The site on this target, a DUF6984 family protein from Adhaeribacter, poses a mixed chemical problem. Its strands and loops present aromatic and aliphatic side chains alongside both acids and arginines, so a binder has to cover nonpolar surface while accommodating charges of either sign. All structures and binding changes here are computational predictions, not experimental observations.

Target sequence: MEKRQLKPEEIKLIEKLLHDKPEAKKLLPQLRTVQVEELPDGGMGSLRFAGSNSPERRLGKEIAAQIGHDVDKVPITVSLRIDNFGDLYELDFWKVNFSPIRQLPEFK

Starting minibinder, 75 residues: NYKVKFFKDEDGAAAEFEDENGNIFYVGIKYRDGEIRFYFFSPSFSSDEEETREFLEERGLSLDDVIEEFLELLQ

Predicted structure:
């Protein structure tokens, strides 16, 4: 599993998700340096964020969620979650019919 | 009465429900990190199990029955 930095379009998406969120102050500065791994979720493009090396690290809570549509009009949900230490954990995409996502959703 | 379509991949399943008036909502699950995550959409997104259960019950549907169908599909 290979780690990478966020792509520009992923950063823009997360910035929109964090708009007006109390967690933004801590998390926005991290977006340009944080590393992610692509999850094997059938072409959805979901991401796991690198974080604490603690064996206690686990999913904490969802802090933002939005819905959009792919170019084929099928809905896509986007969820942003933090770990129990308050750091980015997961960016989760669900296209409701499980077909591969063709284009990252845009939010109004 | 609802017209129901089921979808799945390796780690998740979802159902599309369409009523007689053409109103559509979705319920789905994903298996991740040894846990099931719930997804509900209509007209707003929610990942809360109790909200999903209540929404379905108001419409004469059982979340437990829907999950059972998903688990059968994922075998």
């Amino acid at each position: 599993m290979e780690k990478r930095q966020l792509k520009p379009e992923e950063i823009k998406l997360i910035e929109k998700l964090l708009h007006d969120k109390p967690e933004a102050k801590k998390l926005l500065p991290q977006l340009r340096t944080v590393q992610v791994e692509e999850l094997p979720d059938g072409g959805m493009g979901s991401l796991r964020f690198a974080g604490s090396n603690s064996p206690e690290r686990r999913l904490g809570k969802e802090i933002a969620a939005q819905i959009g549509h792919d170019v084929d009009k099928v809905p896509i949900t986007v969820s942003l979650r933090i770990d129990n230490f308050g750091d980015l954990y997961e960016l989760d995409f669900w296209k409701v019919n499980f077909s591969p996502i063709r284009q990252l959703p845009e939010f109004k | 009465n609802y017209k129901v379509k089921f979808f799945k991949d390796e780690d998740g399943a979802a159902a599309e429900f369409e009523d007689e008036n053409g109103n559509i909502f979705y319920v789905g699950i994903k298996y991740r990190d040894g846990e099931i995550r719930f997804y509900f959409f209509s007209p707003s997104f929610s990942s809360d199990e109790e909200e999903t259960r209540e929404f379905l019950e108001e419409r004469g549907l059982s979340l437990d029955d829907v999950i059972e169908e998903f688990l059968e599909l994922l075998q």

The binder meets the site with four strands and nearby loops. Each design is compared with the baseline, the best sequence so far.

## Design 1: Asp11→Ile

The Asp11→Ile variant is expected to bind more tightly than the starting baseline. In a binder loop, Asp11 only grazes target Pro40, whereas Ile11 rests against target Asp41. Replacing a carboxylate near that acid with a nonpolar group plausibly eases repulsion and adds packing. Binder Tyr26 and Phe41 also gain contact with target Trp94. Ile11 is kept.

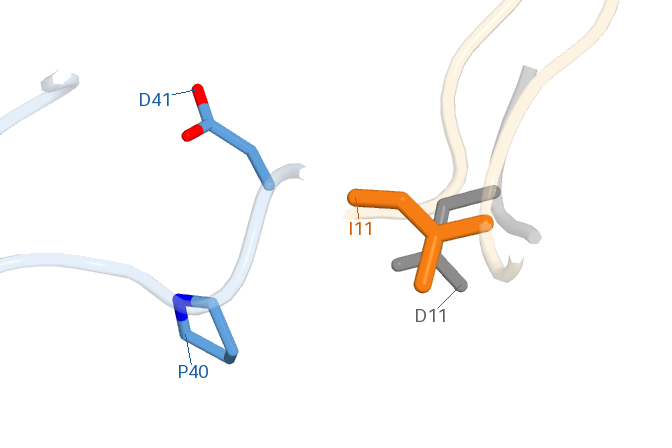
Asp11→Ile, with the old side chain gray, the new one orange, and target Pro40 and Asp41 blue. In every panel, a dashed line is a polar contact in that particular model; the text counts only contacts that most of the models share.

## Design 2: Ala13→Leu + Tyr26→Phe

Ala13→Leu + Tyr26→Phe is predicted to compromise affinity. Both strand positions keep their partners: residue 13 brushes target Phe98, and residue 26 lies against target Trp94 and Val96. The contacts do not explain the loss, and the baseline stands.

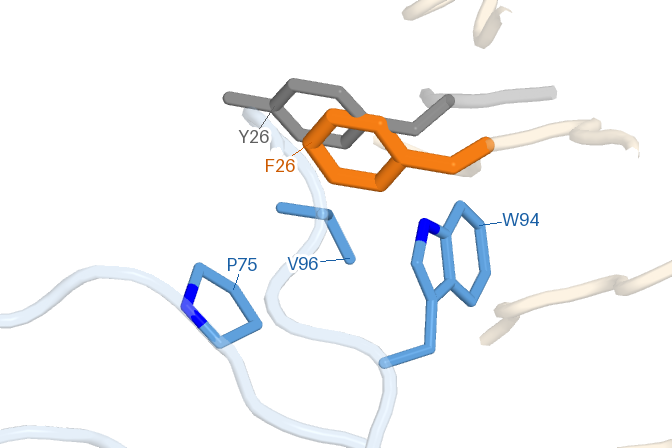
Tyr26→Phe beside target Pro75, Trp94 and Val96.

## Design 3: Asp9→Asn

Evaluated next, Asp9→Asn helps modelled binding. This first-strand residue stays against target Phe98 and adds a hydrogen bond to the backbone of target Asp41, while binder Arg32 gains one to target Ser46. A neutral amide probably suits this acid-bearing loop better than another negative charge. Asn9 joins the baseline.

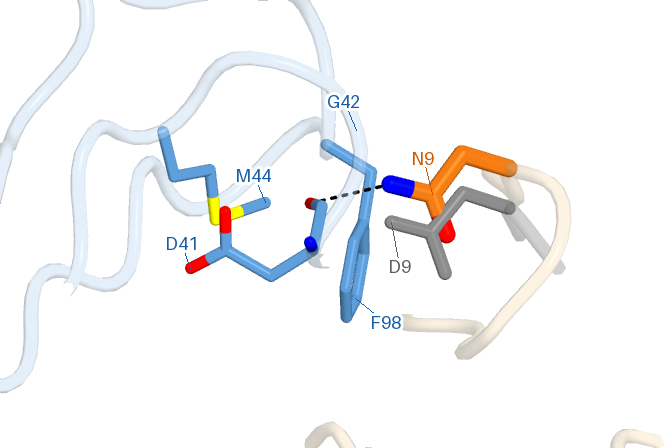
Asp9→Asn with target Asp41, Gly42, Met44 and Phe98.

## Design 4: Lys30→Glu

Following Lys30→Glu, the target is expected to be bound far worse than by the baseline. From the third strand, Lys30 forms salt bridges with target Asp41 and Asp92, hydrogen-bonds to the Phe93 backbone, and touches Met44 and Phe98. Glu30 trades all of this for a salt bridge with target Arg81. The acidic pair apparently needs a positive partner, and Lys30 stays.

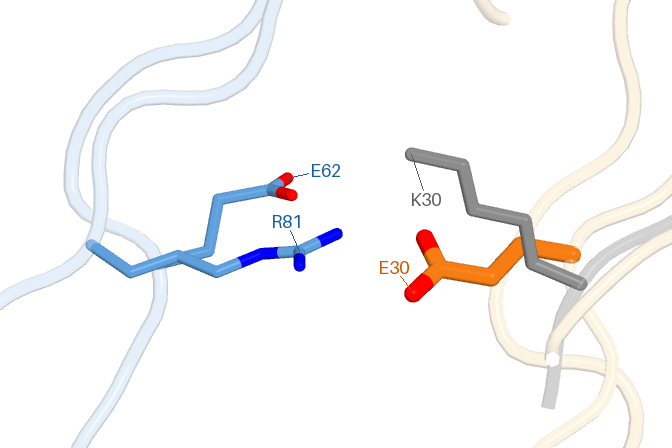
Lys30→Glu with target Glu62 and Arg81, the old binder overlaid on the new pose.

## Design 5: Asn9→Met + Phe45→Tyr

If you make Asn9→Met + Phe45→Tyr, predicted binding goes up. Met9 gives up the backbone hydrogen bond and lies against target Asp41 and Phe98. In a binder loop, Tyr45 retains the ring's contacts with target Ala65, Ile67 and Thr77, reaches Trp94, and hydrogen-bonds to Ser79 and Arg81. Tyrosine seems suited to this border between nonpolar and polar surface, though this design cannot divide the credit. Both edits carry forward.

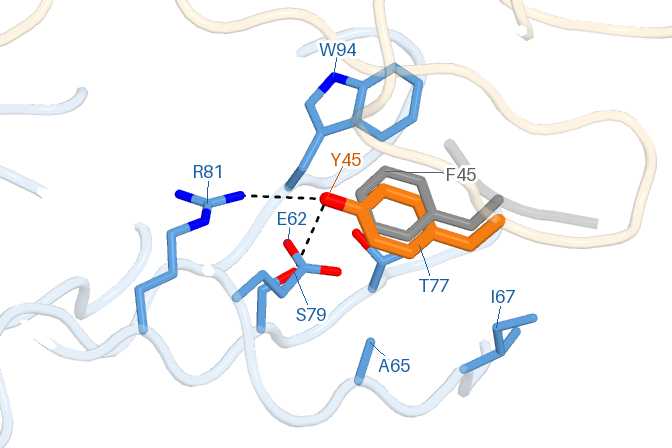
Phe45→Tyr among target Ala65, Ile67, Thr77, Ser79, Arg81 and Trp94.

## Design 6: Tyr26→Phe + Pro43→Met

The Tyr26→Phe + Pro43→Met variant is predicted to bind far less tightly than the baseline. Residue 26 still meets target Trp94 and Val96, and residue 43 still skims target Ile67. However, binder Phe41 loses target Thr77, and binder Tyr45 loses target Trp94. Removing proline may loosen the loop between them, but neither edit is isolated. Both are dropped.

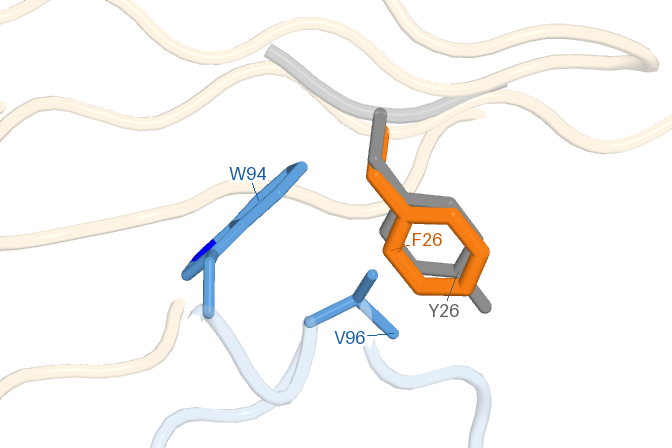
Tyr26→Phe with target Trp94 and Val96.

## Design 7: Asp33→Gln + Arg37→Ala

Asp33→Gln + Arg37→Ala severely compromises computed affinity. Loop residue Asp33 pairs with target Arg48 and hydrogen-bonds to Tyr89, while binder Arg37, on the fourth strand, pairs with target Glu90 and touches Leu59. Neither replacement holds a lasting contact, and the binder sits differently. One or both salt bridges likely help set its position, despite like charges nearby. The baseline is unchanged.

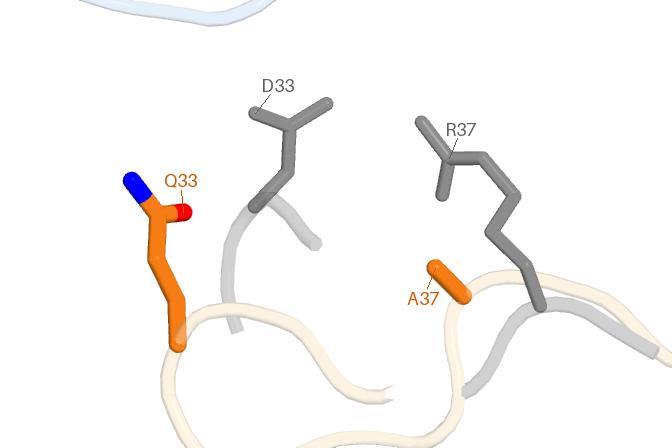
Asp33→Gln + Arg37→Ala, the old binder overlaid on the new pose, with no target residue near enough to draw.

## Design 8: Ala14→Val

On evaluation, Ala14→Val badly hurts predicted binding. Second-strand Ala14 sits against target Phe98, and valine keeps that contact while adding target Asn97. No lost contact accounts for the drop, though a branched side chain may be too bulky here. Ala14 stays.

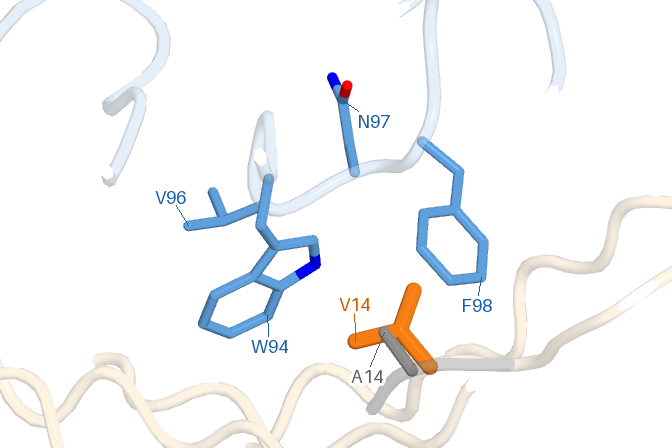
Ala14→Val near target Trp94, Val96, Asn97 and Phe98.

## Design 9: Ala14→Ser

After Ala14→Ser, the target is expected to be bound worse than by the baseline. Serine keeps target Phe98 and hydrogen-bonds to the Val96 backbone, but binder Phe41 and Tyr45 lose target Thr77 and Trp94, respectively. Both replacements at position 14 are larger than alanine, which suggests limited room that even a new hydrogen bond cannot offset. The edit is discarded.

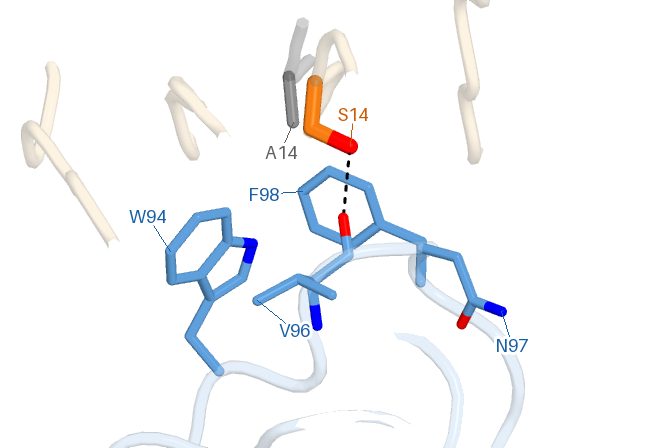
Ala14→Ser near target Trp94, Val96, Asn97 and Phe98.

## Design 10: Tyr45→Phe

If you make Tyr45→Phe, modelled binding goes down. The ring still covers target Ala65, Ile67 and Thr77, but loses Trp94 and the hydrogen bonds to Ser79 and Arg81. This reversal isolates one edit from design 5 and supports a contribution from the hydroxyl. Tyr45 is retained.

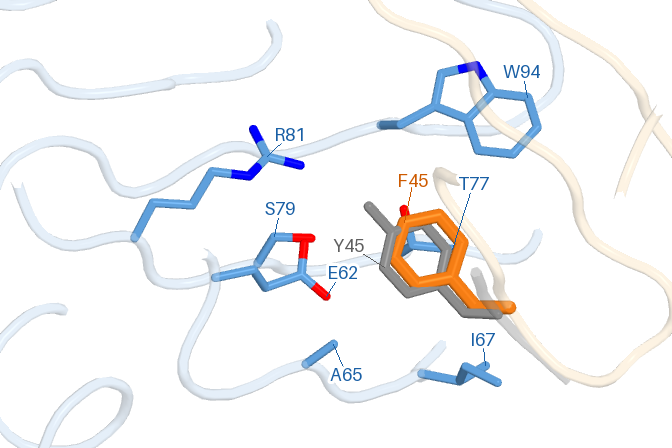
Tyr45→Phe among target Ala65, Ile67, Thr77, Ser79, Arg81 and Trp94.

## Design 11: Ser47→Asn

The Ser47→Asn variant is expected to bind much less tightly than the baseline. This loop residue switches its hydrogen bond from target Glu62 to Ser79, and binder Tyr45 loses its bond to target Arg81. The longer amide seems to disturb a polar network that serine fits. Ser47 stays.

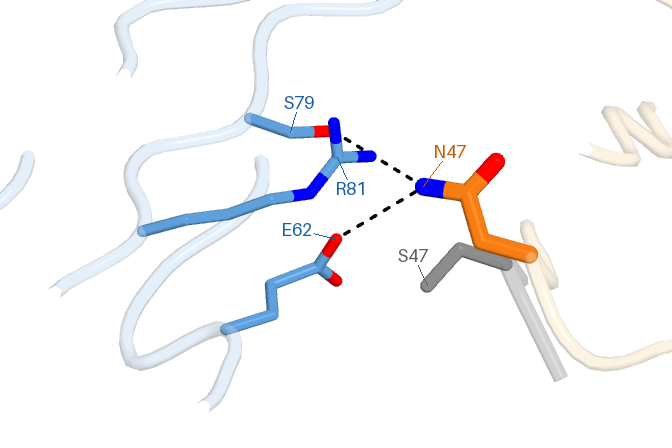
Ser47→Asn with target Glu62, Ser79 and Arg81.

## Design 12: Tyr26→Phe + Arg32→Asp

Tyr26→Phe + Arg32→Asp is predicted to cut affinity sharply. Residue 26 keeps its partners. Third-strand Arg32 touches target Leu39 and forms salt bridges with Asp41, Glu90 and Asp92, whereas Asp32 pairs only with target Arg48. Binder Asp33 also loses its hydrogen bond to target Tyr89. Charge reversal beside the acids is the likelier cause, though Phe26 may contribute. Neither edit is kept.

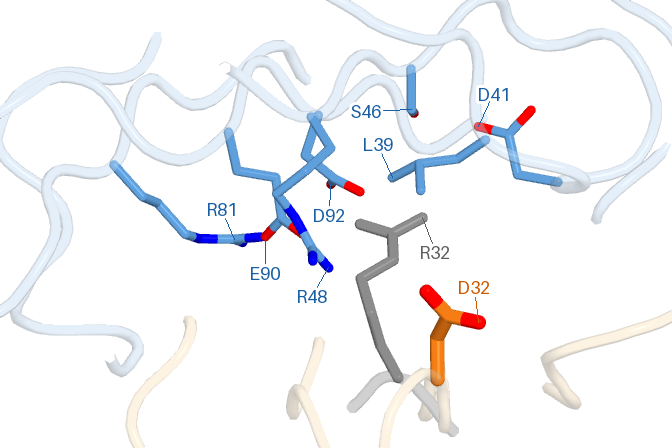
Arg32→Asp among target Leu39, Asp41, Arg48, Glu90 and Asp92.

## Design 13: Tyr31→Ile + Phe40→Leu

Evaluated together, Tyr31→Ile + Phe40→Leu help computed binding. Before and after, residue 31 has no persistent target contact and residue 40 only grazes target Trp94, so the contacts offer no explanation. These strand residues may instead improve the binder's own packing. Both enter the baseline.

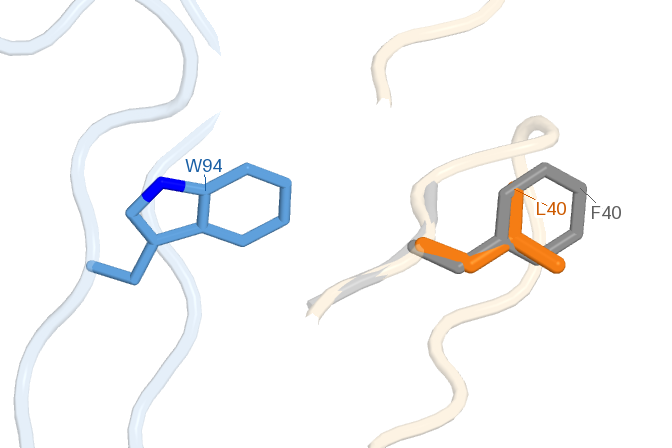
Phe40→Leu near target Trp94.

## Design 14: Met9→Asn

Following Met9→Asn, the target is expected to be bound about as well as by the baseline. Asparagine keeps target Phe98 and exchanges packing against Asp41 for a bond to its backbone. Binder Arg37 and Tyr45 lose target Leu59 and Trp94, respectively, without evident net cost. The tie suggests that Tyr45 supplies most of the gain in design 5. Met9 remains.

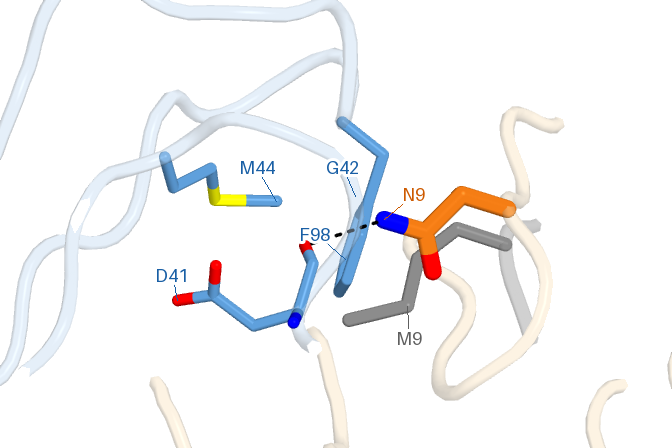
Met9→Asn with target Asp41, Gly42, Met44 and Phe98.

## Design 15: Ala13→Gly + Val27→Ile

If you make Ala13→Gly + Val27→Ile, predicted binding falls steeply. The two positions still only brush target Phe98 and Trp94, respectively. Elsewhere contacts rearrange: binder Ala14 and Lys30 gain partners, while Met9, Arg37 and Tyr45 lose some packing. Flexible glycine or bulkier isoleucine may distort the binder's sheet, but the cause is unresolved. Both edits are dropped.

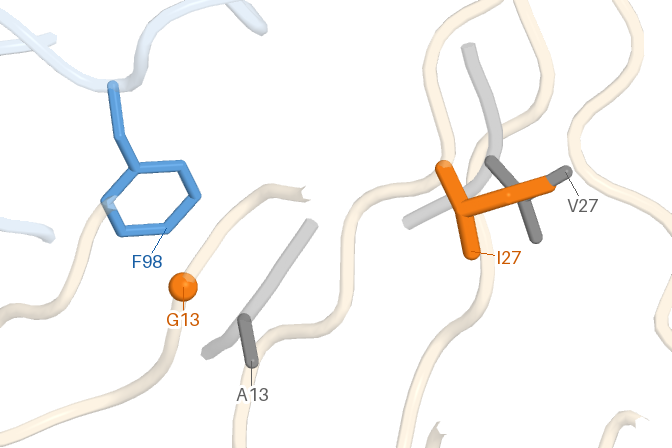
Ala13→Gly + Val27→Ile near target Phe98.

## Design 16: Leu40→Phe + Ser44→Gly

The Leu40→Phe + Ser44→Gly variant is predicted to bind less tightly than the baseline. Residue 40 still skims target Trp94, while loop residue 44 loses its faint contact with target Ile67. Binder Tyr45 lets go of target Arg81 and Trp94, and binder Arg37 of target Leu59. A looser loop or altered internal packing could be responsible. The baseline holds.

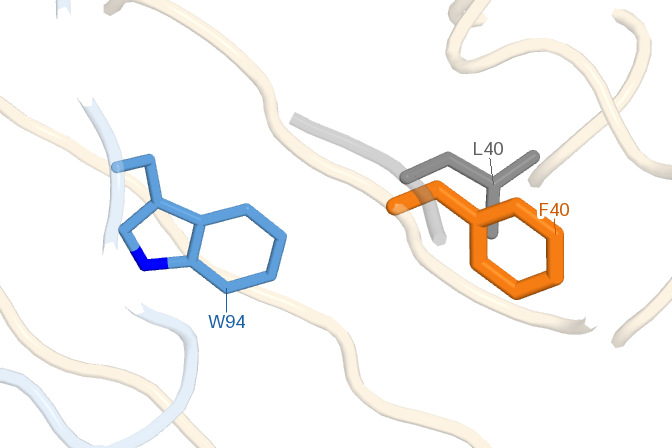
Leu40→Phe near target Trp94.

## What the predictions favor

Design 13 is the best overall, carrying Asp9→Met + Asp11→Ile + Tyr31→Ile + Phe40→Leu + Phe45→Tyr. It is predicted to bind far better than the start, with a confidently modelled interface.

Final sequence: NYKVKFFKMEIGAAAEFEDENGNIFYVGIKIRDGEIRFYLFSPSYSSDEEETREFLEERGLSLDDVIEEFLELLQ

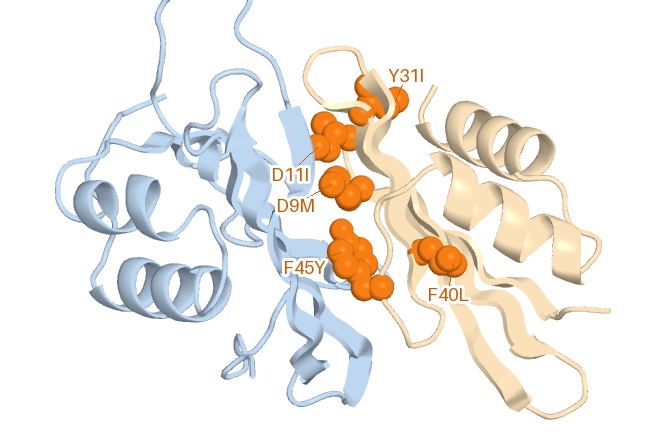
The final complex, with the target pale blue, the binder pale orange, and side chains that differ from the start as orange spheres.

The predictions favor positive side chains at binder positions 30 and 32, facing the target's cluster of Asp41, Glu90 and Asp92. Beside them, binder Asp33 and Arg37 pair with target Arg48 and Glu90. Of these binder charges, only Lys30 is tested alone. Near target Asp41, uncharged residues do better than aspartate: methionine or asparagine at binder position 9, and isoleucine at 11.

Binder Tyr26, Tyr39 and Phe41 surround target Trp94 with aromatic rings. Binder position 45 favors tyrosine, which both packs and reaches target Ser79 and Arg81. Small residues suit binder positions 14 and 47: alanine against target Phe98, and serine bonded to target Glu62. Binder Ile31 and Leu40 are favored as a pair despite minimal target contact.

The predictions argue against reversing or stripping the paired charges and against enlarging residues 14 or 47, even when a new contact appears. Glycine at 13 or 44, isoleucine at 27, leucine at 13, phenylalanine at 26 and loss of Pro43 also merit caution in the binder, although each occurs only alongside another edit.